# Mutating a minibinder against a chagasin-domain protein

The target came from a Methanotrichaceae proteinase inhibitor I42 chagasin domain-containing protein.

Target sequence: MEFTLSLESNPTTGYVWEATFDRAFLELKKKEFKESDGESVGSGGIETLTFVPIKAGRTEITMVHKRQWENIPLERRSFPIQITK

Starting binder, 74 residues: SSEREFLLVQIGDEDGNVQFAVSGDPDGEQVTIPGVNLSPEQRERFLRLYEEERARARSVEELERAVERILREL

Computed backbone of the complex, before any changes:
């Protein structure tokens, strides 16, 4: 049982999305990148993260868009998650 | 003779939109329903109606249709 979270991304800029979440509630199964269009190299695409809910309850996924060598992120997005059986 | 297990996942965002994912098949099929900005009262009504439909649903497709129906009626 899985769900996905998709975010716009352009890895050629050096910015990557990093996910922070409570591993008691969620498991990150995979992270994929799909270019938006096969004709436009370097134009960016969609980063899709696949999560597996482990435990019912309320939790949160925080996505941070930053370069690994920088201290200040470009942006942060918060995704409240409610898992119901 | 086993009960089917369905999971409802609510994925919120900073604008107050909520996406729903419903999964109940071992094969992991999911349906993502477009975000809807729900009031707290509407969200509570959704959850009550969802629980009723979950008890009746025999397939993920049935539950998906039920969720869409509930959202239209809020």
């Amino acid at each position: 049982m899985e769900f996905t979270l998709s975010l716009e991304s352009n890895p050629t800029t050096g910015y990557v999305w990093e996910a922070t979440f409570d591993r008691a509630f969620l498991e990150l199964k995979k992270k994929e990148f799909k270019e938006s269009d096969g004709e436009s190299v370097g134009s960016g695409g969609i980063e899709t993260l696949t999560f597996v809910p482990i435990k019912a309850g309320r939790t949160e996924i925080t996505m941070v868009h930053k370069r690994q060598w920088e201290n200040i992120p470009l942006e942060r997005r918060s995704f409240p998650i409610q898992i119901t059986k | 003779s086993s009960e089917r297990e369905f999971l409802l996942v609510q994925i919120g965002d900073e604008d107050g939109n909520v996406q729903f994912a419903v999964s109940g098949d071992p094969d992991g099929e999911q349906v993502t329903i477009p975000g809807v900005n729900l009031s707290p009262e509407q969200r509570e009504r959704f959850l009550r109606l969802y629980e009723e439909e979950r008890a009746r649903a025999r397939s993920v497709e049935e539950l998906e249709r039920a969720v869409e129906r509930i959202l239209r009626e809020l």

The binder's first strand paired with a target strand through backbone hydrogen bonds to Pro80, Gln82 and Thr84. Alongside lay a hydrophobic target surface formed by Met1, Phe3, Pro53, Phe79 and Ile81.

All structures and binding outcomes here were computed, and none was measured. Each design was made from and compared with the template, the best binder up to that point.

## Design 1: p.Phe6Asn + p.Gln10Lys

Binder Phe6, in a loop, grazed target Thr84 and Lys85, while first-strand Gln10 paired with and rested against target Gln82. The predicted effect of these mutations was to weaken binding greatly. No reliable pose emerged. The new charge may have disturbed the strand pairing, though neither mutation was tested alone.

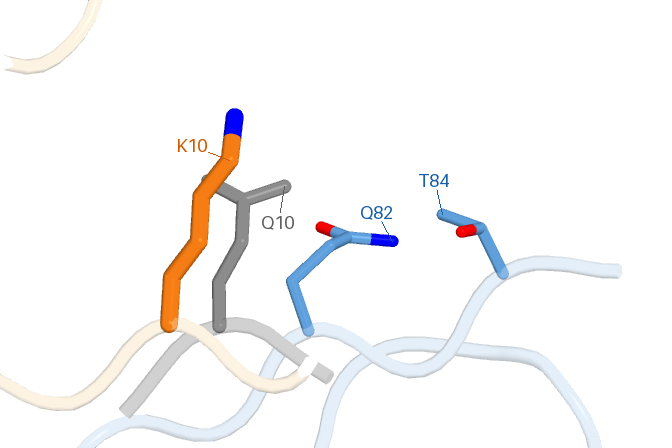
The p.Gln10Lys mutation near target Gln82 and Thr84, with the old side chain gray, the new one orange and target residues blue. Here and below, any dashes link polar atoms that lie close in one sampled model; the description keeps to bonds found in a majority of the models.

## Design 2: p.Ile11Gln + p.Arg43Ala

First-strand Ile11 nestled against target Phe3, Phe79 and Ile81, whereas helical Arg43 had no lasting target contact. With both mutations in place, predicted engagement was far worse than the template's. The binder could not be placed confidently, probably because a polar amide suited that hydrophobic patch poorly.

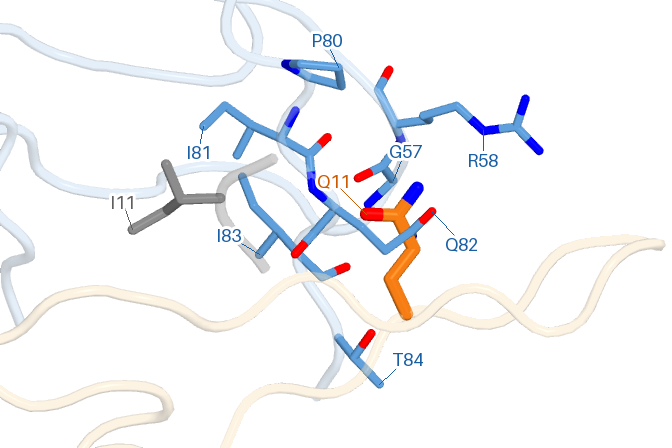
The p.Ile11Gln mutation, overlaid on the template's pose, near target Pro80, Ile81 and Gln82.

## Design 3: p.Asp13Phe + p.Gly24Leu

First-strand Asp13 lightly touched target Ser78 and Pro80, and second-strand Gly24 brushed target Met1. All told, this variant was expected to bind much more weakly. Its pose was uncertain, but either position may have lacked room for a bulky side chain.

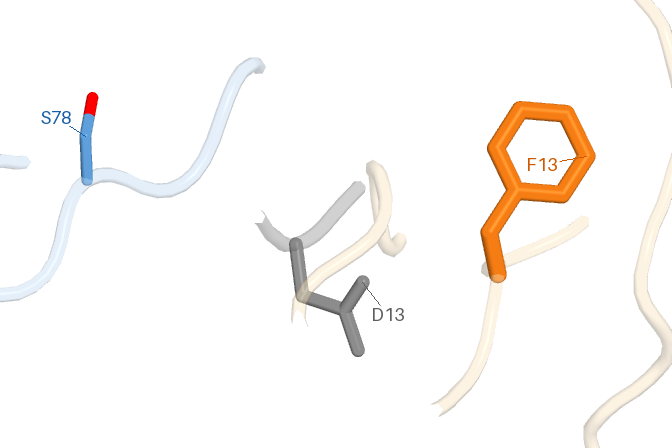
The p.Asp13Phe mutation, overlaid on the template's pose, beside target Ser78.

## Design 4: p.Leu7Met + p.Gly24Ile

First-strand Leu7 lay against target Met1, Pro53 and Lys85, while binder Gly24 just reached target Met1. Prediction placed this pair below the template. No dependable contacts emerged. A second loss involving a larger residue 24 suggested crowding there, although the flexible methionine could have contributed.

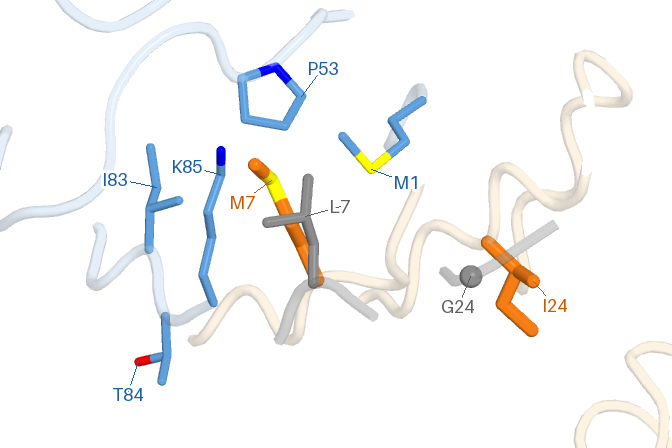
The p.Leu7Met + p.Gly24Ile mutations near target Met1, Pro53 and Lys85.

## Design 5: p.Gly12Lys + p.Ser23Leu

First-strand Gly12 shared a backbone hydrogen bond with target Pro80, and second-strand Ser23 leaned on target Met1. What these mutations did to modelled binding was weaken it. The complex was poorly defined, perhaps because a long lysine fitted badly where the backbones met.

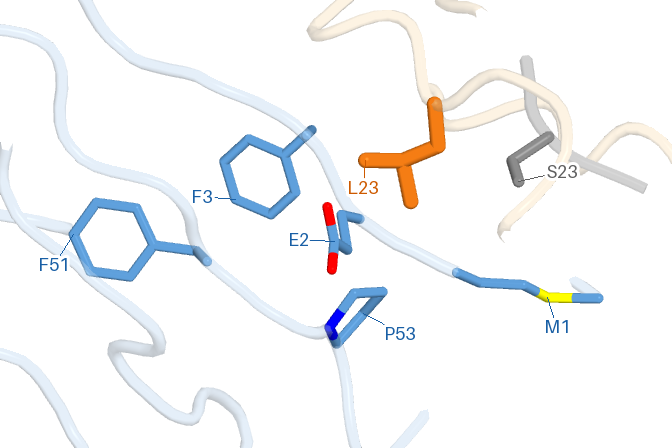
The p.Ser23Leu mutation, overlaid on the template's pose, near target Met1, Phe3 and Pro53.

## Design 6: p.Ala21Trp + p.Gln30Glu

Second-strand Ala21 scarcely reached target Phe3. Binder loop residue Gln30 touched target Glu2 and hydrogen-bonded to the backbone of Glu2 and Phe3. With these mutations in place, the target was predicted to be engaged better, and this design became the template.

Trp21 covered target Met1 and Phe3, while Glu30 touched Met1 and kept only the Glu2 hydrogen bond. Binder Leu8 and Val9 gained packing with target Thr84 and Met1, respectively, and binder Arg54 bonded to the backbone of target Lys85. The large indole plausibly buried surface beyond alanine's reach, though its contribution was not isolated.

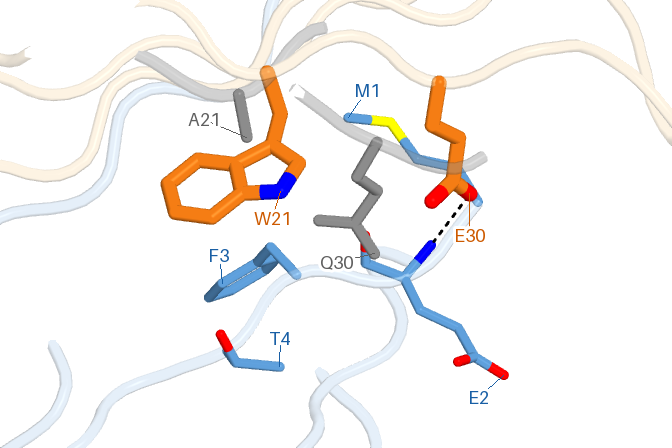
The p.Ala21Trp + p.Gln30Glu mutations near target Met1, Glu2 and Phe3.

## Design 7: p.Ile11Glu + p.Gly12Lys

Binder Ile11 sat against target Phe3 and Ile81, and Gly12 paired with target Pro80. Overall, the variant was computed to bind far more weakly. It had no convincing pose, consistent with the cost of burying a charge in a hydrophobic patch.

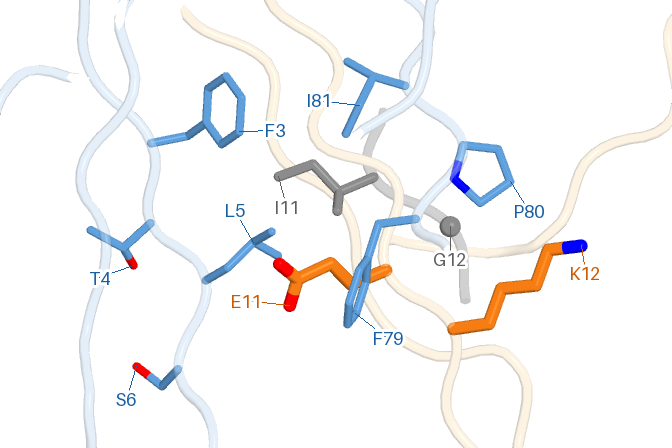
The p.Ile11Glu + p.Gly12Lys mutations, overlaid on the template's pose, near target Phe3, Pro80 and Ile81.

## Design 8: p.Phe20Gly + p.Glu30Gln

Second-strand Phe20 made no persistent target contact. Binder Glu30, here reverted to glutamine, touched target Met1 and bonded to the Glu2 backbone. The prediction put this design far above the template, which it replaced.

Gly20 also stayed clear of the target, and Gln30 kept the same contacts. Binder Glu14 gained packing with target Arg77 and backbone pairing with Ser78, and binder Gln19 met target Phe79. Binder Leu7, Leu8 and Gln10 lost their packing against target Pro53, Thr84 and Gln82, respectively. Contacts at the mutated positions did not explain the gain. The sheet may have settled differently, or removing a negative charge near target Glu2 may have helped.

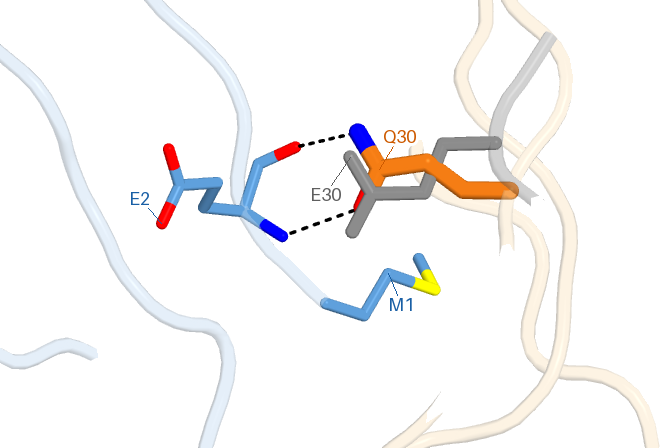
The p.Glu30Gln mutation beside target Met1 and Glu2.

## Design 9: p.Leu8Phe + p.Glu14Gln

First-strand Leu8 paired with target Thr84. Binder loop residue Glu14 rested on target Arg77 and Ser78 and bonded to the latter's backbone. The mutations left predicted binding about as it was and were not kept.

Phe8 preserved the pairing and added a hydrogen bond to target Thr84, while Gln14 kept its bonds but lost its packing. Binder Glu5 formed a salt bridge with target Lys85. Gains and losses may have cancelled.

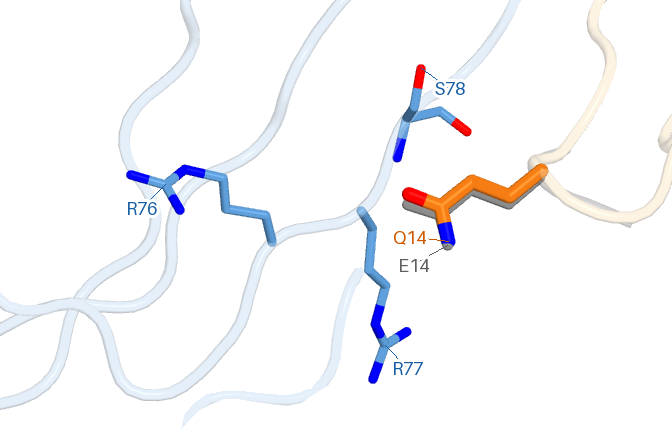
The p.Glu14Gln mutation near target Arg76, Arg77 and Ser78.

## Design 10: p.Gln10His + p.Asp13Glu

Binder Gln10 paired with target Gln82, and Asp13 skimmed target Ser78 and Pro80. With both replaced, modelled engagement was far worse than the template's. No trustworthy pose remained to explain why such modest changes cost so much.

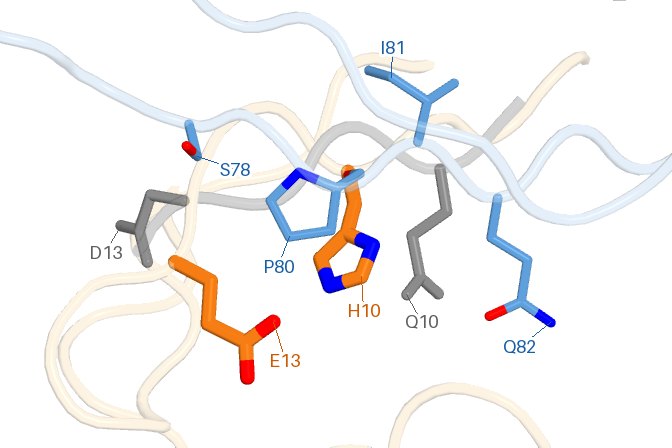
The p.Gln10His + p.Asp13Glu mutations near target Ser78, Pro80 and Gln82.

## Design 11: p.Gln10Thr + p.Pro26Met

Binder Gln10 and loop residue Pro26 made backbone hydrogen bonds with target Gln82 and Met1, respectively. All told, this variant was predicted to bind much more weakly. Its placement was unresolved. Losing proline may have loosened the loop, or position 10 may have preferred glutamine.

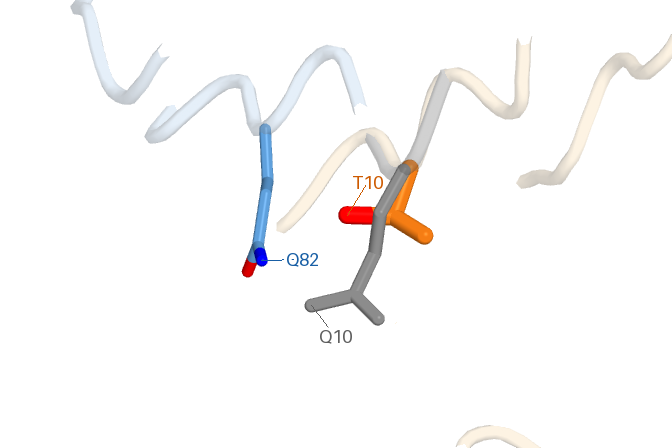
The p.Gln10Thr mutation beside target Gln82.

## Design 12: p.Leu8Lys + p.Asp25Pro

Binder Leu8 paired with target Thr84, while loop residue Asp25 grazed target Met1. Computation ranked the pair far below the template. No clear pose formed. Proline might have distorted the loop, or lysine might have been repelled by target Lys85.

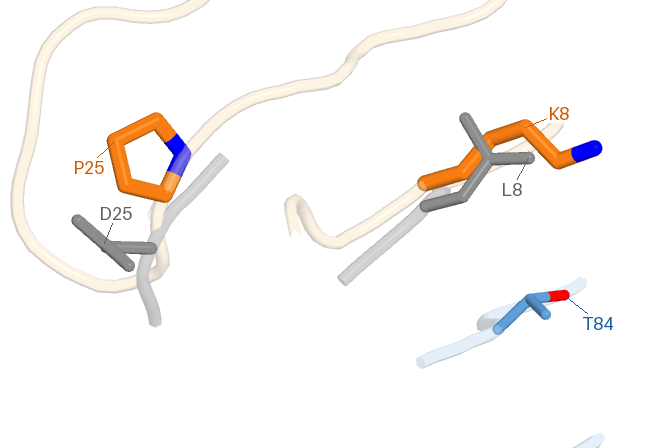
The p.Leu8Lys + p.Asp25Pro mutations with target Thr84.

## Design 13: p.Ile11Glu + p.Gly12Lys

This pair recurred on the newer template, where Ile11 still touched target Phe3 and Ile81, and Gly12 bonded to target Pro80. Its predicted effect was to weaken binding sharply. Again no reliable pose appeared, suggesting that gains elsewhere could not offset charges in this stretch of strand.

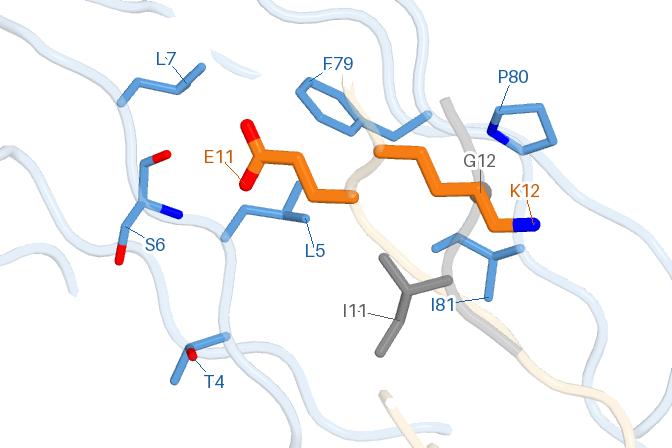
The p.Ile11Glu + p.Gly12Lys mutations, overlaid on the template's pose, near target Phe79, Pro80 and Ile81.

## Design 14: p.Leu7Val + p.Ser23Leu

Binder Leu7 contacted target Met1 and Lys85, while Ser23 now only brushed target Met1. With these mutations in place, predicted engagement was better, and this design became the template.

Val7 and Leu23 kept those same contacts. In the binder's helix, Tyr50 and Arg54 gained packing against target Thr84 and Lys85, respectively. Backbone pairing with target Ser78 and Met1 was lost, as was binder Gln30's packing against Met1. The smaller, strand-favoring valine may have let the helix approach. Because p.Ser23Leu was tolerated here, p.Gly12Lys became the likelier liability in design 5.

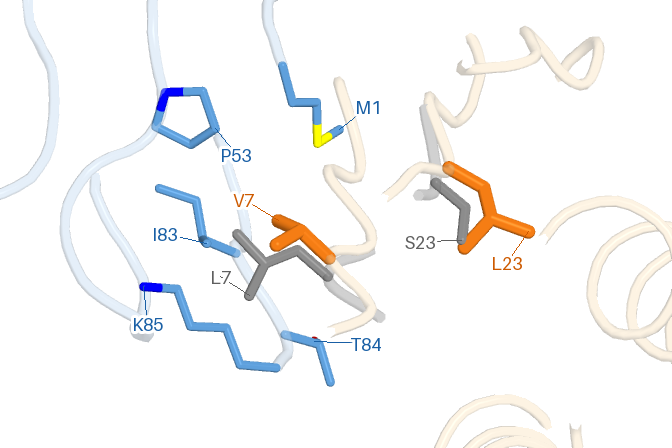
The p.Leu7Val + p.Ser23Leu mutations near target Met1, Thr84 and Lys85.

## Design 15: p.Gln10Ile + p.Val22Ala

Binder Gln10 paired with target Gln82, and second-strand Val22 pressed against target Met1 and Phe3. On balance, the variant was expected to bind far more weakly.

Ile10 kept the backbone bond and Gln30 regained contact with target Met1, but Ala22 hardly reached target Met1, Glu2 and Phe3. Lost hydrophobic packing was a plausible cause, although every design that replaced Gln10 also fared badly.

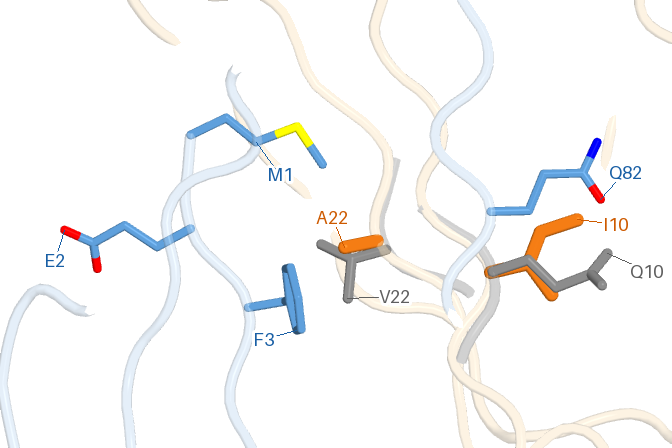
The p.Gln10Ile + p.Val22Ala mutations near target Met1, Phe3 and Gln82.

## Design 16: p.Val9Ile + p.Gly12Gln

First-strand Val9 sat among target Met1, Phe3 and Pro53, and Gly12 paired with target Pro80. Modelling placed this design far below the template.

Ile9 kept the same partners, while Gln12 retained the backbone bond and added packing against target Pro80. The contacts therefore did not explain the loss, though larger side chains may have strained a close fit.

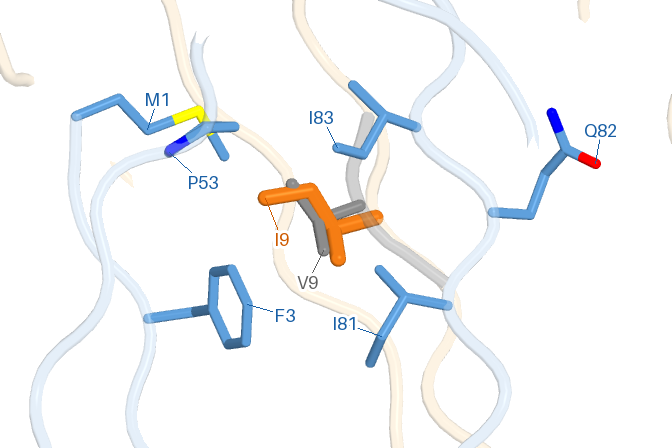
The p.Val9Ile mutation near target Met1, Phe3 and Pro53.

## The resulting binder

Design 14 was the overall best, carrying p.Leu7Val + p.Phe20Gly + p.Ala21Trp + p.Ser23Leu. It was predicted to bind far better than the start, through a confidently modelled interface.

Final sequence: SSEREFVLVQIGDEDGNVQGWVLGDPDGEQVTIPGVNLSPEQRERFLRLYEEERARARSVEELERAVERILREL

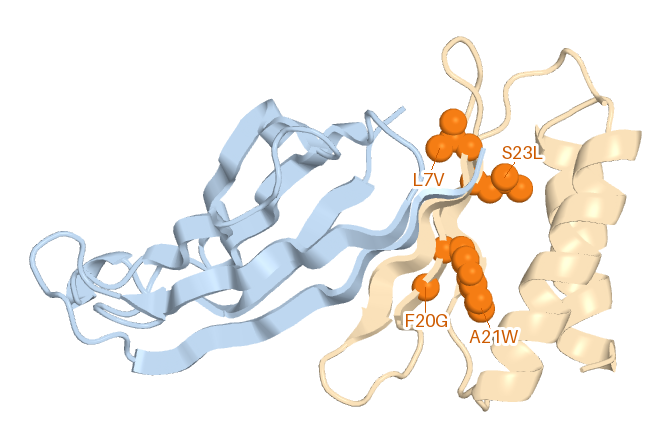
The whole final complex, with the target pale blue, the binder pale orange and side chains differing from the start as orange spheres.

## What this target wanted

The predictions favored a binder strand whose residues 8, 10 and 12 paired with the backbone of target Thr84, Gln82 and Pro80. The alternating positions suited branched hydrophobic side chains: Val7 against target Met1 and Lys85, Val9 against target Met1, Phe3 and Pro53, and Ile11 against target Phe3 and Ile81.

On the binder's second strand, Val22 covered target Met1 and Phe3, and Gln19 met target Phe79. Gly20, Trp21 and Leu23 accompanied gains but were not among the final interface's main contacts. At the edges, polar binder residues Glu14, Gln30 and Arg54 bonded to the target backbone, while aromatic Tyr50 rested on target Thr84.

Because mutations came in pairs, individual preferences remained inferences. The predictions argued against polar or charged residues at binder position 11, replacing Gln10, enlarging Gly12, Asp13 or Gly24, shrinking Val22, and adding or removing proline at loop positions 25 and 26.